# Changing a nanobody against UPF0342 protein LCK_01004

The starting design was a 123-residue nanobody that laid all three CDR loops across a mostly helical surface of UPF0342 protein LCK_01004 from Leuconostoc citreum. Nothing here was measured: structures and outcomes alike are computed predictions.

Target sequence: MTVNIYDNANEMASVLKETEQYTAWQNAFNAIQADEEAKQLFTKFQSVQVAVQQMMQSQQQPSADQEKEWDAIAADVQKNELITALLSTEQALNTLLTEINDIVTKPVADAYAKLRQK

Starting nanobody: EVQLVESGGGLVQPGGSLTLSCAASGFSVKYFATAWYRQAPGKKRELVAGIAIGVPPDYMDSVKGRFTISRDNAKNSVYLQMNSLRAEDTAVYYCATLKSYSSSFDAANVDLWGQGTLVTVSS

The predicted pose of the binder on its target:
């Protein structure tokens, strides 16, 4: 076999950890873990996301008490600079990952684009 | 039933304006990251603008200063105001919700797509 693409994928994963985007994400994540209030709030935020997603998938509505609780958590997240910093670093990291995927898939995308130009 | 319904597309001349609306039903849009995407024929579906909890709205570079995303939680709707339209803005525009708290607007994170509304910018 002349090609082992998985070695290149593993090497890319290692190099990703050296990027500015990954480093910024890691620093923001660590800052939350070092702040007990932010950590507890972020955990509540993740739990709300799971509950909201499950209710949408089952076509259920939240109770008035659940909605009040969820709105309060969302408001607190918007005020927390550690959590909003994490969310912003996630956006930058995901942009990088999208750019990498575009590079990897370009030969296939270009082939299909040539067919559509006819 | 859980759905997103886009409206407001149509034919418009270059330099014109359109407002796209996205009405959500069966769930509350305020708990989700929401975004507009567009797909021109033969092109990959691309992010136009996104709105989420805890981050400023995000825009693709080519629409910054011309397009504005907004959300009206009381009407359970998301809007895209498109000004100074150009021929390259011609596409089918899709409203979408992402995972609830997601700060990523990558199309791979979309949980629910609308059916799309066609915007044509032509003389």
């Amino acid at each position: 076999m002349t090609v082992n693409i998985y070695d290149n994928a593993n090497e890319m994963a290692s190099v990703l950890k050296e990027t500015e985007q990954y480093t910024a994400w890691q620093n923001a994540f660590n800052a939350i873990q070092a702040d007990e209030e932010a950590k507890q709030l972020f955990t509540k935020f993740q739990s709300v996301q799971v509950a909201v997603q499950q209710m949408m998938q089952s076509q259920q509505q939240p109770s008035a008490d659940q909605e009040k609780e969820w709105d309060a958590i969302a408001a607190d997240v918007q005020k927390n600079e550690l959590i909003t910093a994490l969310l912003s670093t996630e956006q930058a990291l995901n942009t990088l990952l999208t750019e990498i995927n575009d590079i990897v898939t370009k030969p296939v995308a270009d082939a299909y684009a040539k067919l559509r130009q006819k | 039933e859980v759905q997103l319904v886009e409206s407001g597309g149509g034919l418009v001349q270059p330099g014109g304006s359109l407002t796209l609306s996205c009405a959500a039903s069966g769930f509350s849009v305020k708990y989700f990251a929401t975004a507009w995407y567009r797909q021109a024929p033969g092109k990959k579906r691309e992010l136009v603008a996104g709105i989420a909890i805890g981050v400023p709205p995000d825009y693709m570079d080519s629409v910054k200063g011309r397009f504005t995303i907004s959300r009206d939680n009381a009407k359970n709707s998301v809007y895209l105001q498109m000004n100074s339209l150009r021929a390259e803005d011609t596409a089918v525009y899709y409203c979408a919700t992402l995972k609830s708290y997601s700060s990523s607007f990558d199309a791979a994170n979309v949980d629910l797509w609308g059916q799309g509304t066609l915007v044509t910018v032509s003389s």

Residues are numbered sequentially along each chain, not by an antibody scheme. CDR1 rested on target Val52, Met56 and Trp70, while CDR2 met target Phe45, Gln78, Leu87 and Gln91. CDR3 stretched from target Phe45 and Gln49 across to Asn94 and Thr98.

## Design 1: F32Y, V55F and Y101A

With F32Y in CDR1, V55F in CDR2 and Y101A in CDR3, the design ranked far lower than the start. Binder Phe32 had leaned on target Val52 and Met56, Val55 on target Leu87 and Gln91, and Tyr101 on target Phe45 and Gln49. The variant could not be placed reliably. Removing the ring at 101 plausibly hurt, but the three changes could not be separated.

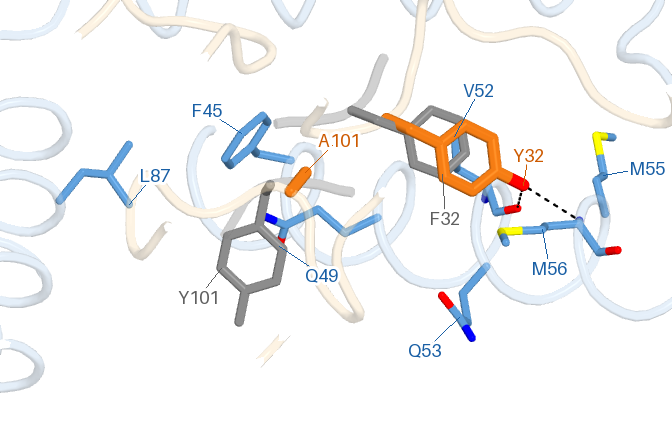
F32Y and Y101A near target Phe45, Gln49, Val52 and Met56, with old side chains gray, new ones orange and target residues blue. Throughout, dashed lines are the polar contacts of just the one model drawn; the text counts only contacts that most of the models share.

## Design 2: D106Y

D106Y in CDR3 ranked lower than the start. The aspartate had hydrogen-bonded to target Thr98; the tyrosine lay against that residue and bonded to target Asn101 and, through its backbone, Asn94. Meanwhile CDR1 lost contacts, including the salt bridge from Lys30 to target Glu67, which may have outweighed the local gains.

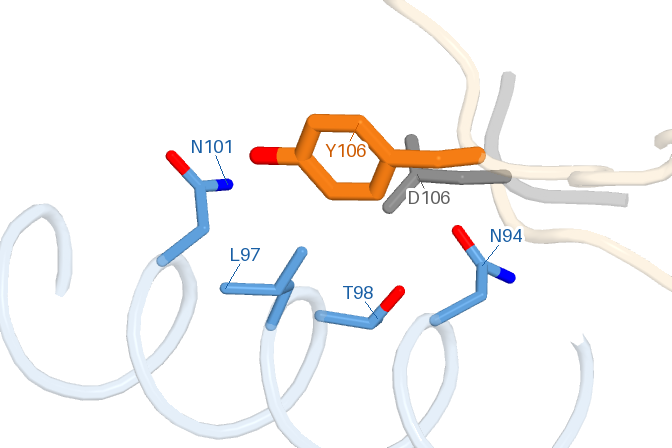
D106Y beside target Asn94, Thr98 and Asn101.

## Design 3: F27Y, F32V and D106F

Combining F27Y and F32V in CDR1 with D106F in CDR3 probably ranked lower than the start. Both CDR1 positions still touched target Met56, but the smaller Val32 no longer reached target Val52. Phe106 traded the bond to target Thr98 for contacts with Gln91 and Asn94. The whole nanobody shifted too, obscuring each change's part.

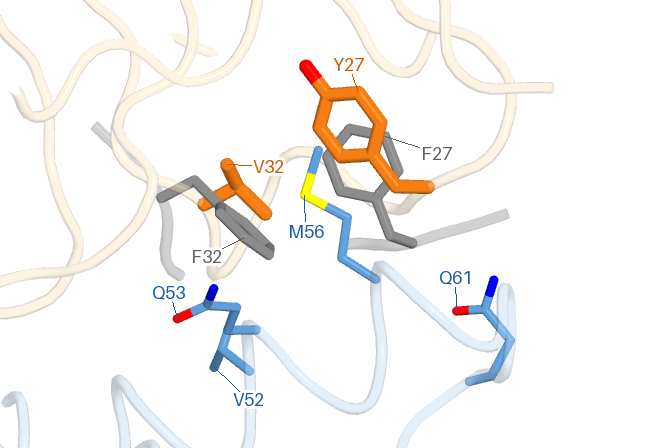
F27Y and F32V around target Val52 and Met56.

## Design 4: G54F

G54F in CDR2 ranked higher than the start and became the running best. Glycine had only grazed the target, whereas the phenylalanine ring settled against target Phe45, Ala74, Val77, Gln78 and Leu87. Covering this largely hydrophobic patch likely explained the gain, which came even though binder Tyr31 lost its hydrogen bond to target Asp71.

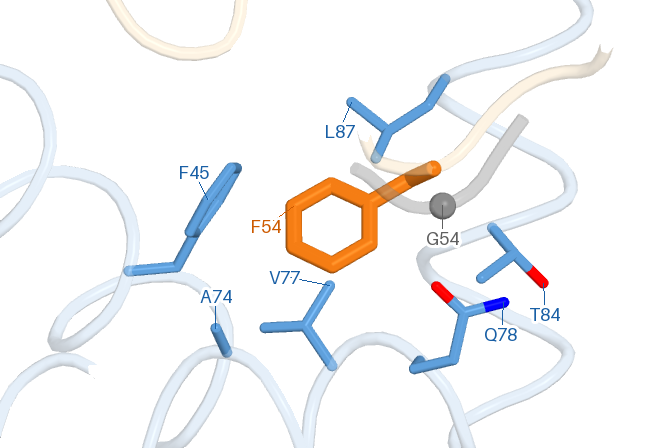
G54F among target Phe45, Ala74, Val77, Gln78 and Leu87.

## Design 5: S28A, F32Y and F54G

S28A and F32Y in CDR1, together with the CDR2 reversal F54G, ranked lower than the running best. Ala28 scarcely met the target, and Tyr32 kept its predecessor's contacts while adding a hydrogen bond to the backbone of target Val52. Losing the Phe54 ring seemed the likeliest cost, though it was not isolated here.

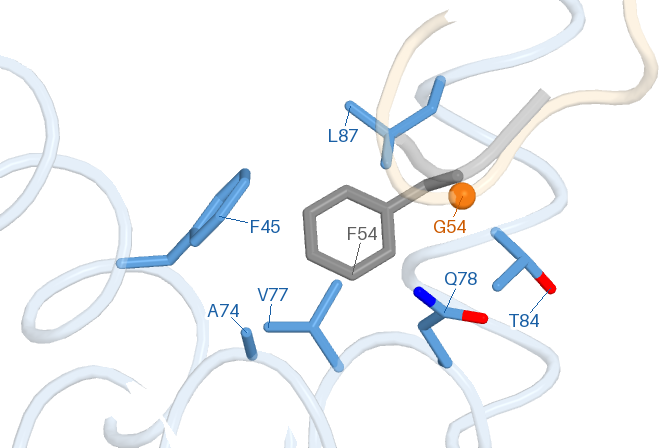
F54G facing target Phe45, Val77, Gln78 and Leu87.

## Design 6: Y31F

The ranking was essentially unchanged by Y31F in CDR1, and the change was not kept. Like tyrosine, phenylalanine sat against target Val52 and Trp70, and it also touched target Glu67. The hydroxyl therefore appeared dispensable.

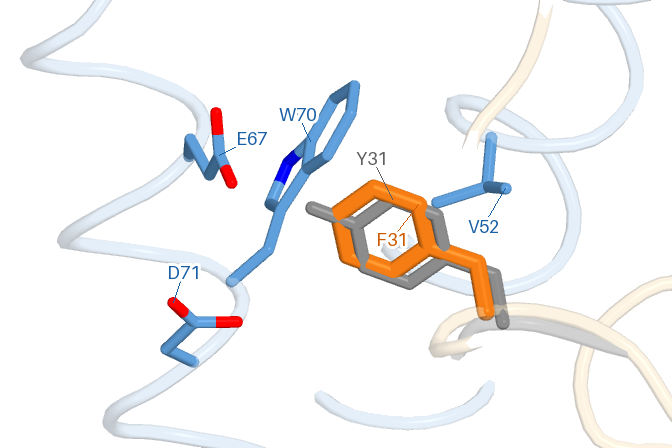
Y31F beside target Val52, Glu67 and Trp70.

## Design 7: G26S, Y31V and D111S

A design carrying G26S and Y31V in CDR1 and D111S in CDR3 ranked far lower than the running best. Previously, the Gly26 backbone had bonded to target Gln61, Tyr31 had covered target Val52 and Trp70, and Asp111 had bonded to target Gln53. Shorter side chains or a less flexible loop could have disturbed these contacts, but no trustworthy arrangement emerged to show which.

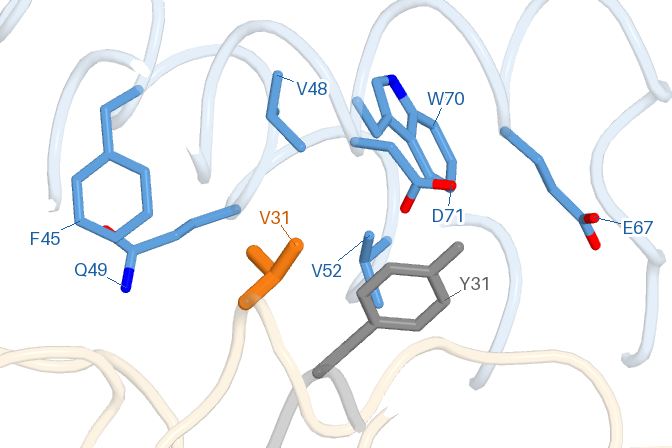
Y31V with target Val52, Glu67, Trp70 and Asp71.

## Design 8: D106Y alongside Phe54

Made this time on the running best containing Phe54, the CDR3 change D106Y ranked far lower. Asp106 had both touched and hydrogen-bonded to target Thr98, while the variant's placement was too uncertain to interpret. Tyrosine had now done worse in two backgrounds, suggesting that this spot suited a short polar side chain better.

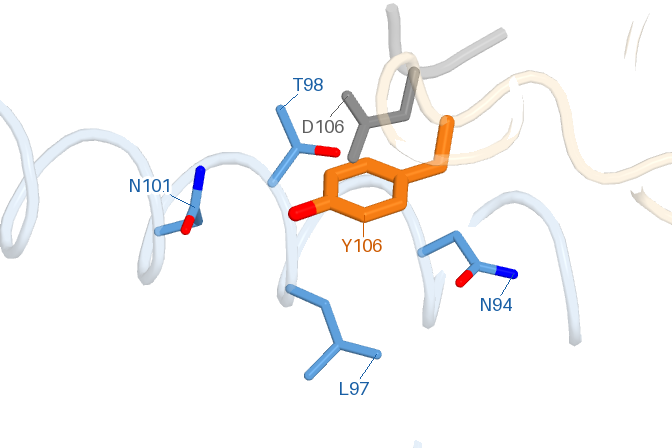
D106Y near target Asn94, Leu97, Thr98 and Asn101.

## Design 9: V55L, S103V and S104N

V55L in CDR2 plus S103V and S104N in CDR3 ranked higher, and all three joined Phe54 in the running best. Leu55 retained valine's contacts with target Leu87, Ser88 and Gln91, and Asn104 stayed on target Asn94. Val103 gave up serine's hydrogen bond to the backbone of target Leu87 but lay against Leu87, Glu90 and Gln91. More nonpolar surface around that leucine may have helped, although no single change could be credited.

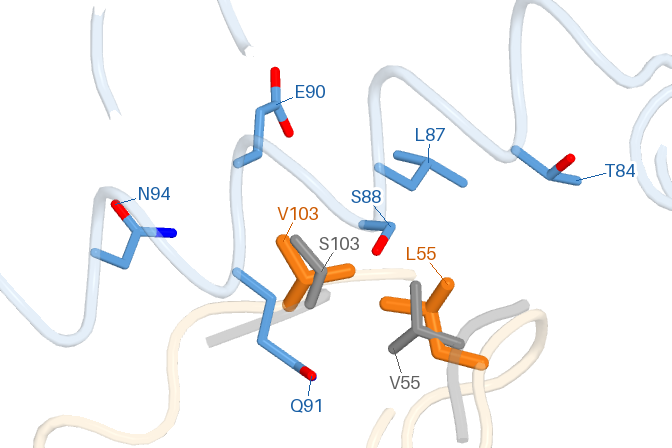
V55L and S103V around target Leu87, Ser88, Glu90 and Gln91.

## Design 10: S28T

S28T in CDR1 ranked about level with the running best and was left behind. Serine had made no lasting contact, whereas threonine hydrogen-bonded to Gln61 in a target loop. Such a bond may gain little over the bonds to water it replaces.

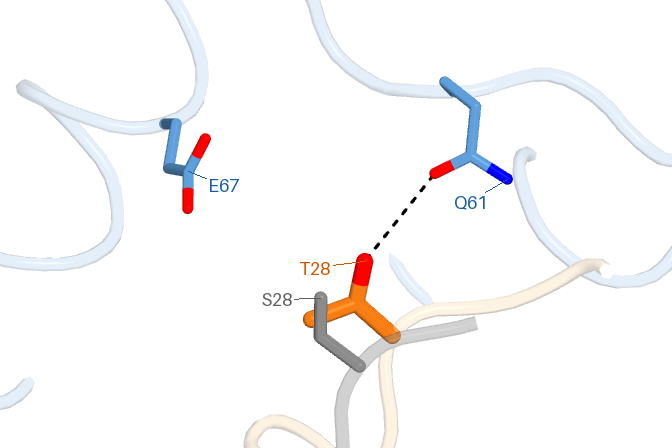
S28T near target Gln61 and Glu67.

## Design 11: Y31F, F54G and D106Y

Together, Y31F, F54G and D106Y, one in each CDR, ranked far lower than the running best. Phe31 remained on target Val52 and Trp70, but Gly54 vacated the hydrophobic patch, Tyr106 only brushed target Thr98, and the nanobody moved. The earlier single changes pointed to positions 54 and 106 as the likely causes.

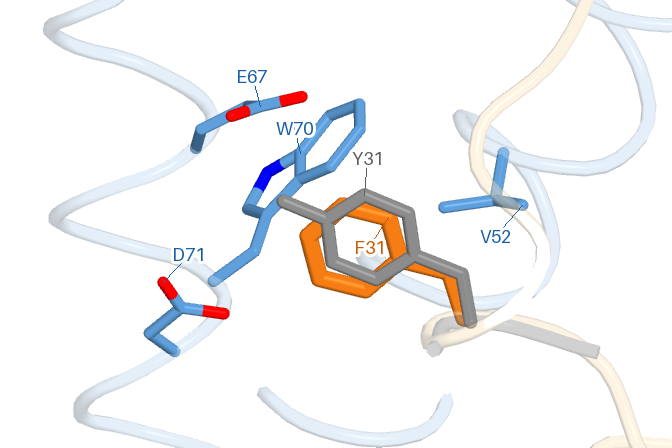
Y31F among target Val52, Glu67, Trp70 and Asp71.

## Design 12: Y31F, F54G and S100A

When Y31F and F54G came with S100A in CDR3, the design ranked lower than the running best. Phe31 lacked the hydrogen bond that tyrosine was by now making to target Glu67. Ala100 lost serine's bond to the backbone of target Gln49 but stayed against Val52 and Gln53. The missing ring at 54 could again account for the drop, leaving the effect of S100A unresolved.

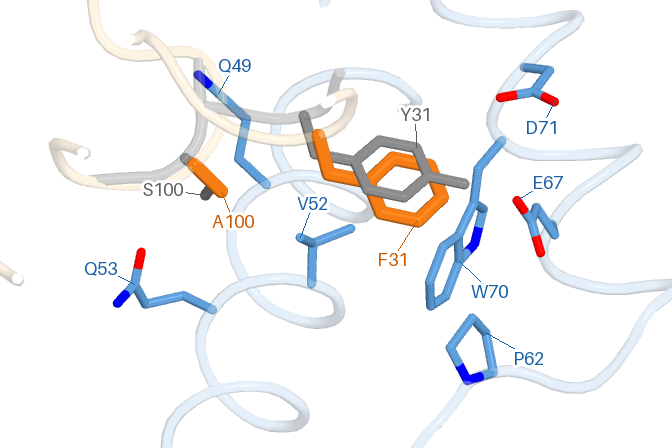
Y31F and S100A near target Gln49, Val52, Gln53 and Trp70.

## Design 13: Y101S

On its own, Y101S in CDR3 ranked far lower than the running best. Tyrosine had pressed against target Phe45 and Gln49; serine hardly reached the latter. Further along the loop, Val103 lost contact with target Leu87 and Asp106 its bond to target Thr98, suggesting that the ring helped seat much of CDR3.

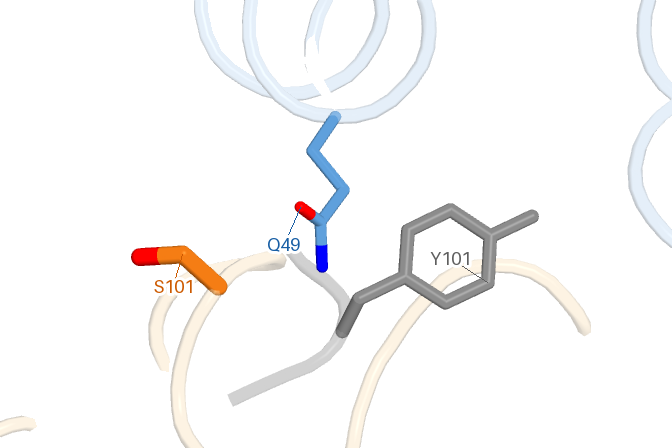
Y101S beside target Gln49, with the old binder overlaid on the new pose.

## Design 14: Y101F

Y101F, at the same CDR3 position, ranked higher and became the running best. Phenylalanine preserved the contacts with target Phe45 and Gln49 and added Val48 and Ala74. Without the hydroxyl, the ring presumably fitted these mostly nonpolar surroundings better.

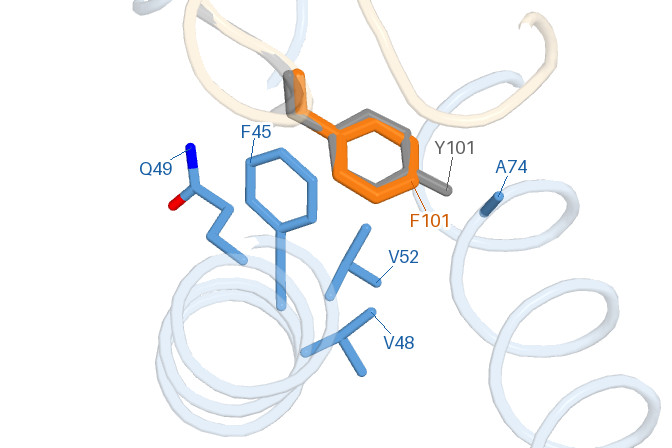
Y101F among target Phe45, Val48, Gln49 and Ala74.

## The overall best and what the target wants

Design 14 was the overall best. It carried G54F, V55L, Y101F, S103V and S104N, ranked far higher than the start, and had a confidently predicted interface.

Final nanobody: EVQLVESGGGLVQPGGSLTLSCAASGFSVKYFATAWYRQAPGKKRELVAGIAIFLPPDYMDSVKGRFTISRDNAKNSVYLQMNSLRAEDTAVYYCATLKSFSVNFDAANVDLWGQGTLVTVSS

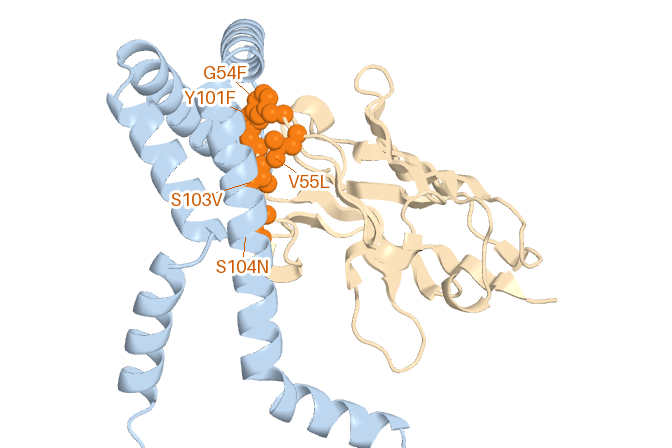
The final complex, with the target pale blue, the binder pale orange and side chains that differ from the start as orange spheres.

The predictions most clearly favor phenylalanines at binder positions 54 and 101, covering the hydrophobic surface around target Phe45 and Ala74. Each was supported by a single change. They also favor Leu55, Val103 and Asn104 as a group, with the two aliphatic side chains beside target Leu87.

In CDR1, the modelled interface rests on rings at 31 and 32 against target Val52, Met56 and Trp70, with tyrosine or phenylalanine serving at 31. Around these sit polar contacts: binder Asp106 with target Thr98, and salt bridges, never varied directly, from binder Lys30 to target Glu67 and Asp71 and from framework Lys44 to target Asp102.

The predictions argue against removing the ring at 54 or 101 and against a bulky aromatic at 106. An added hydrogen bond at the rim, as at position 28, should not be expected to improve a design by itself.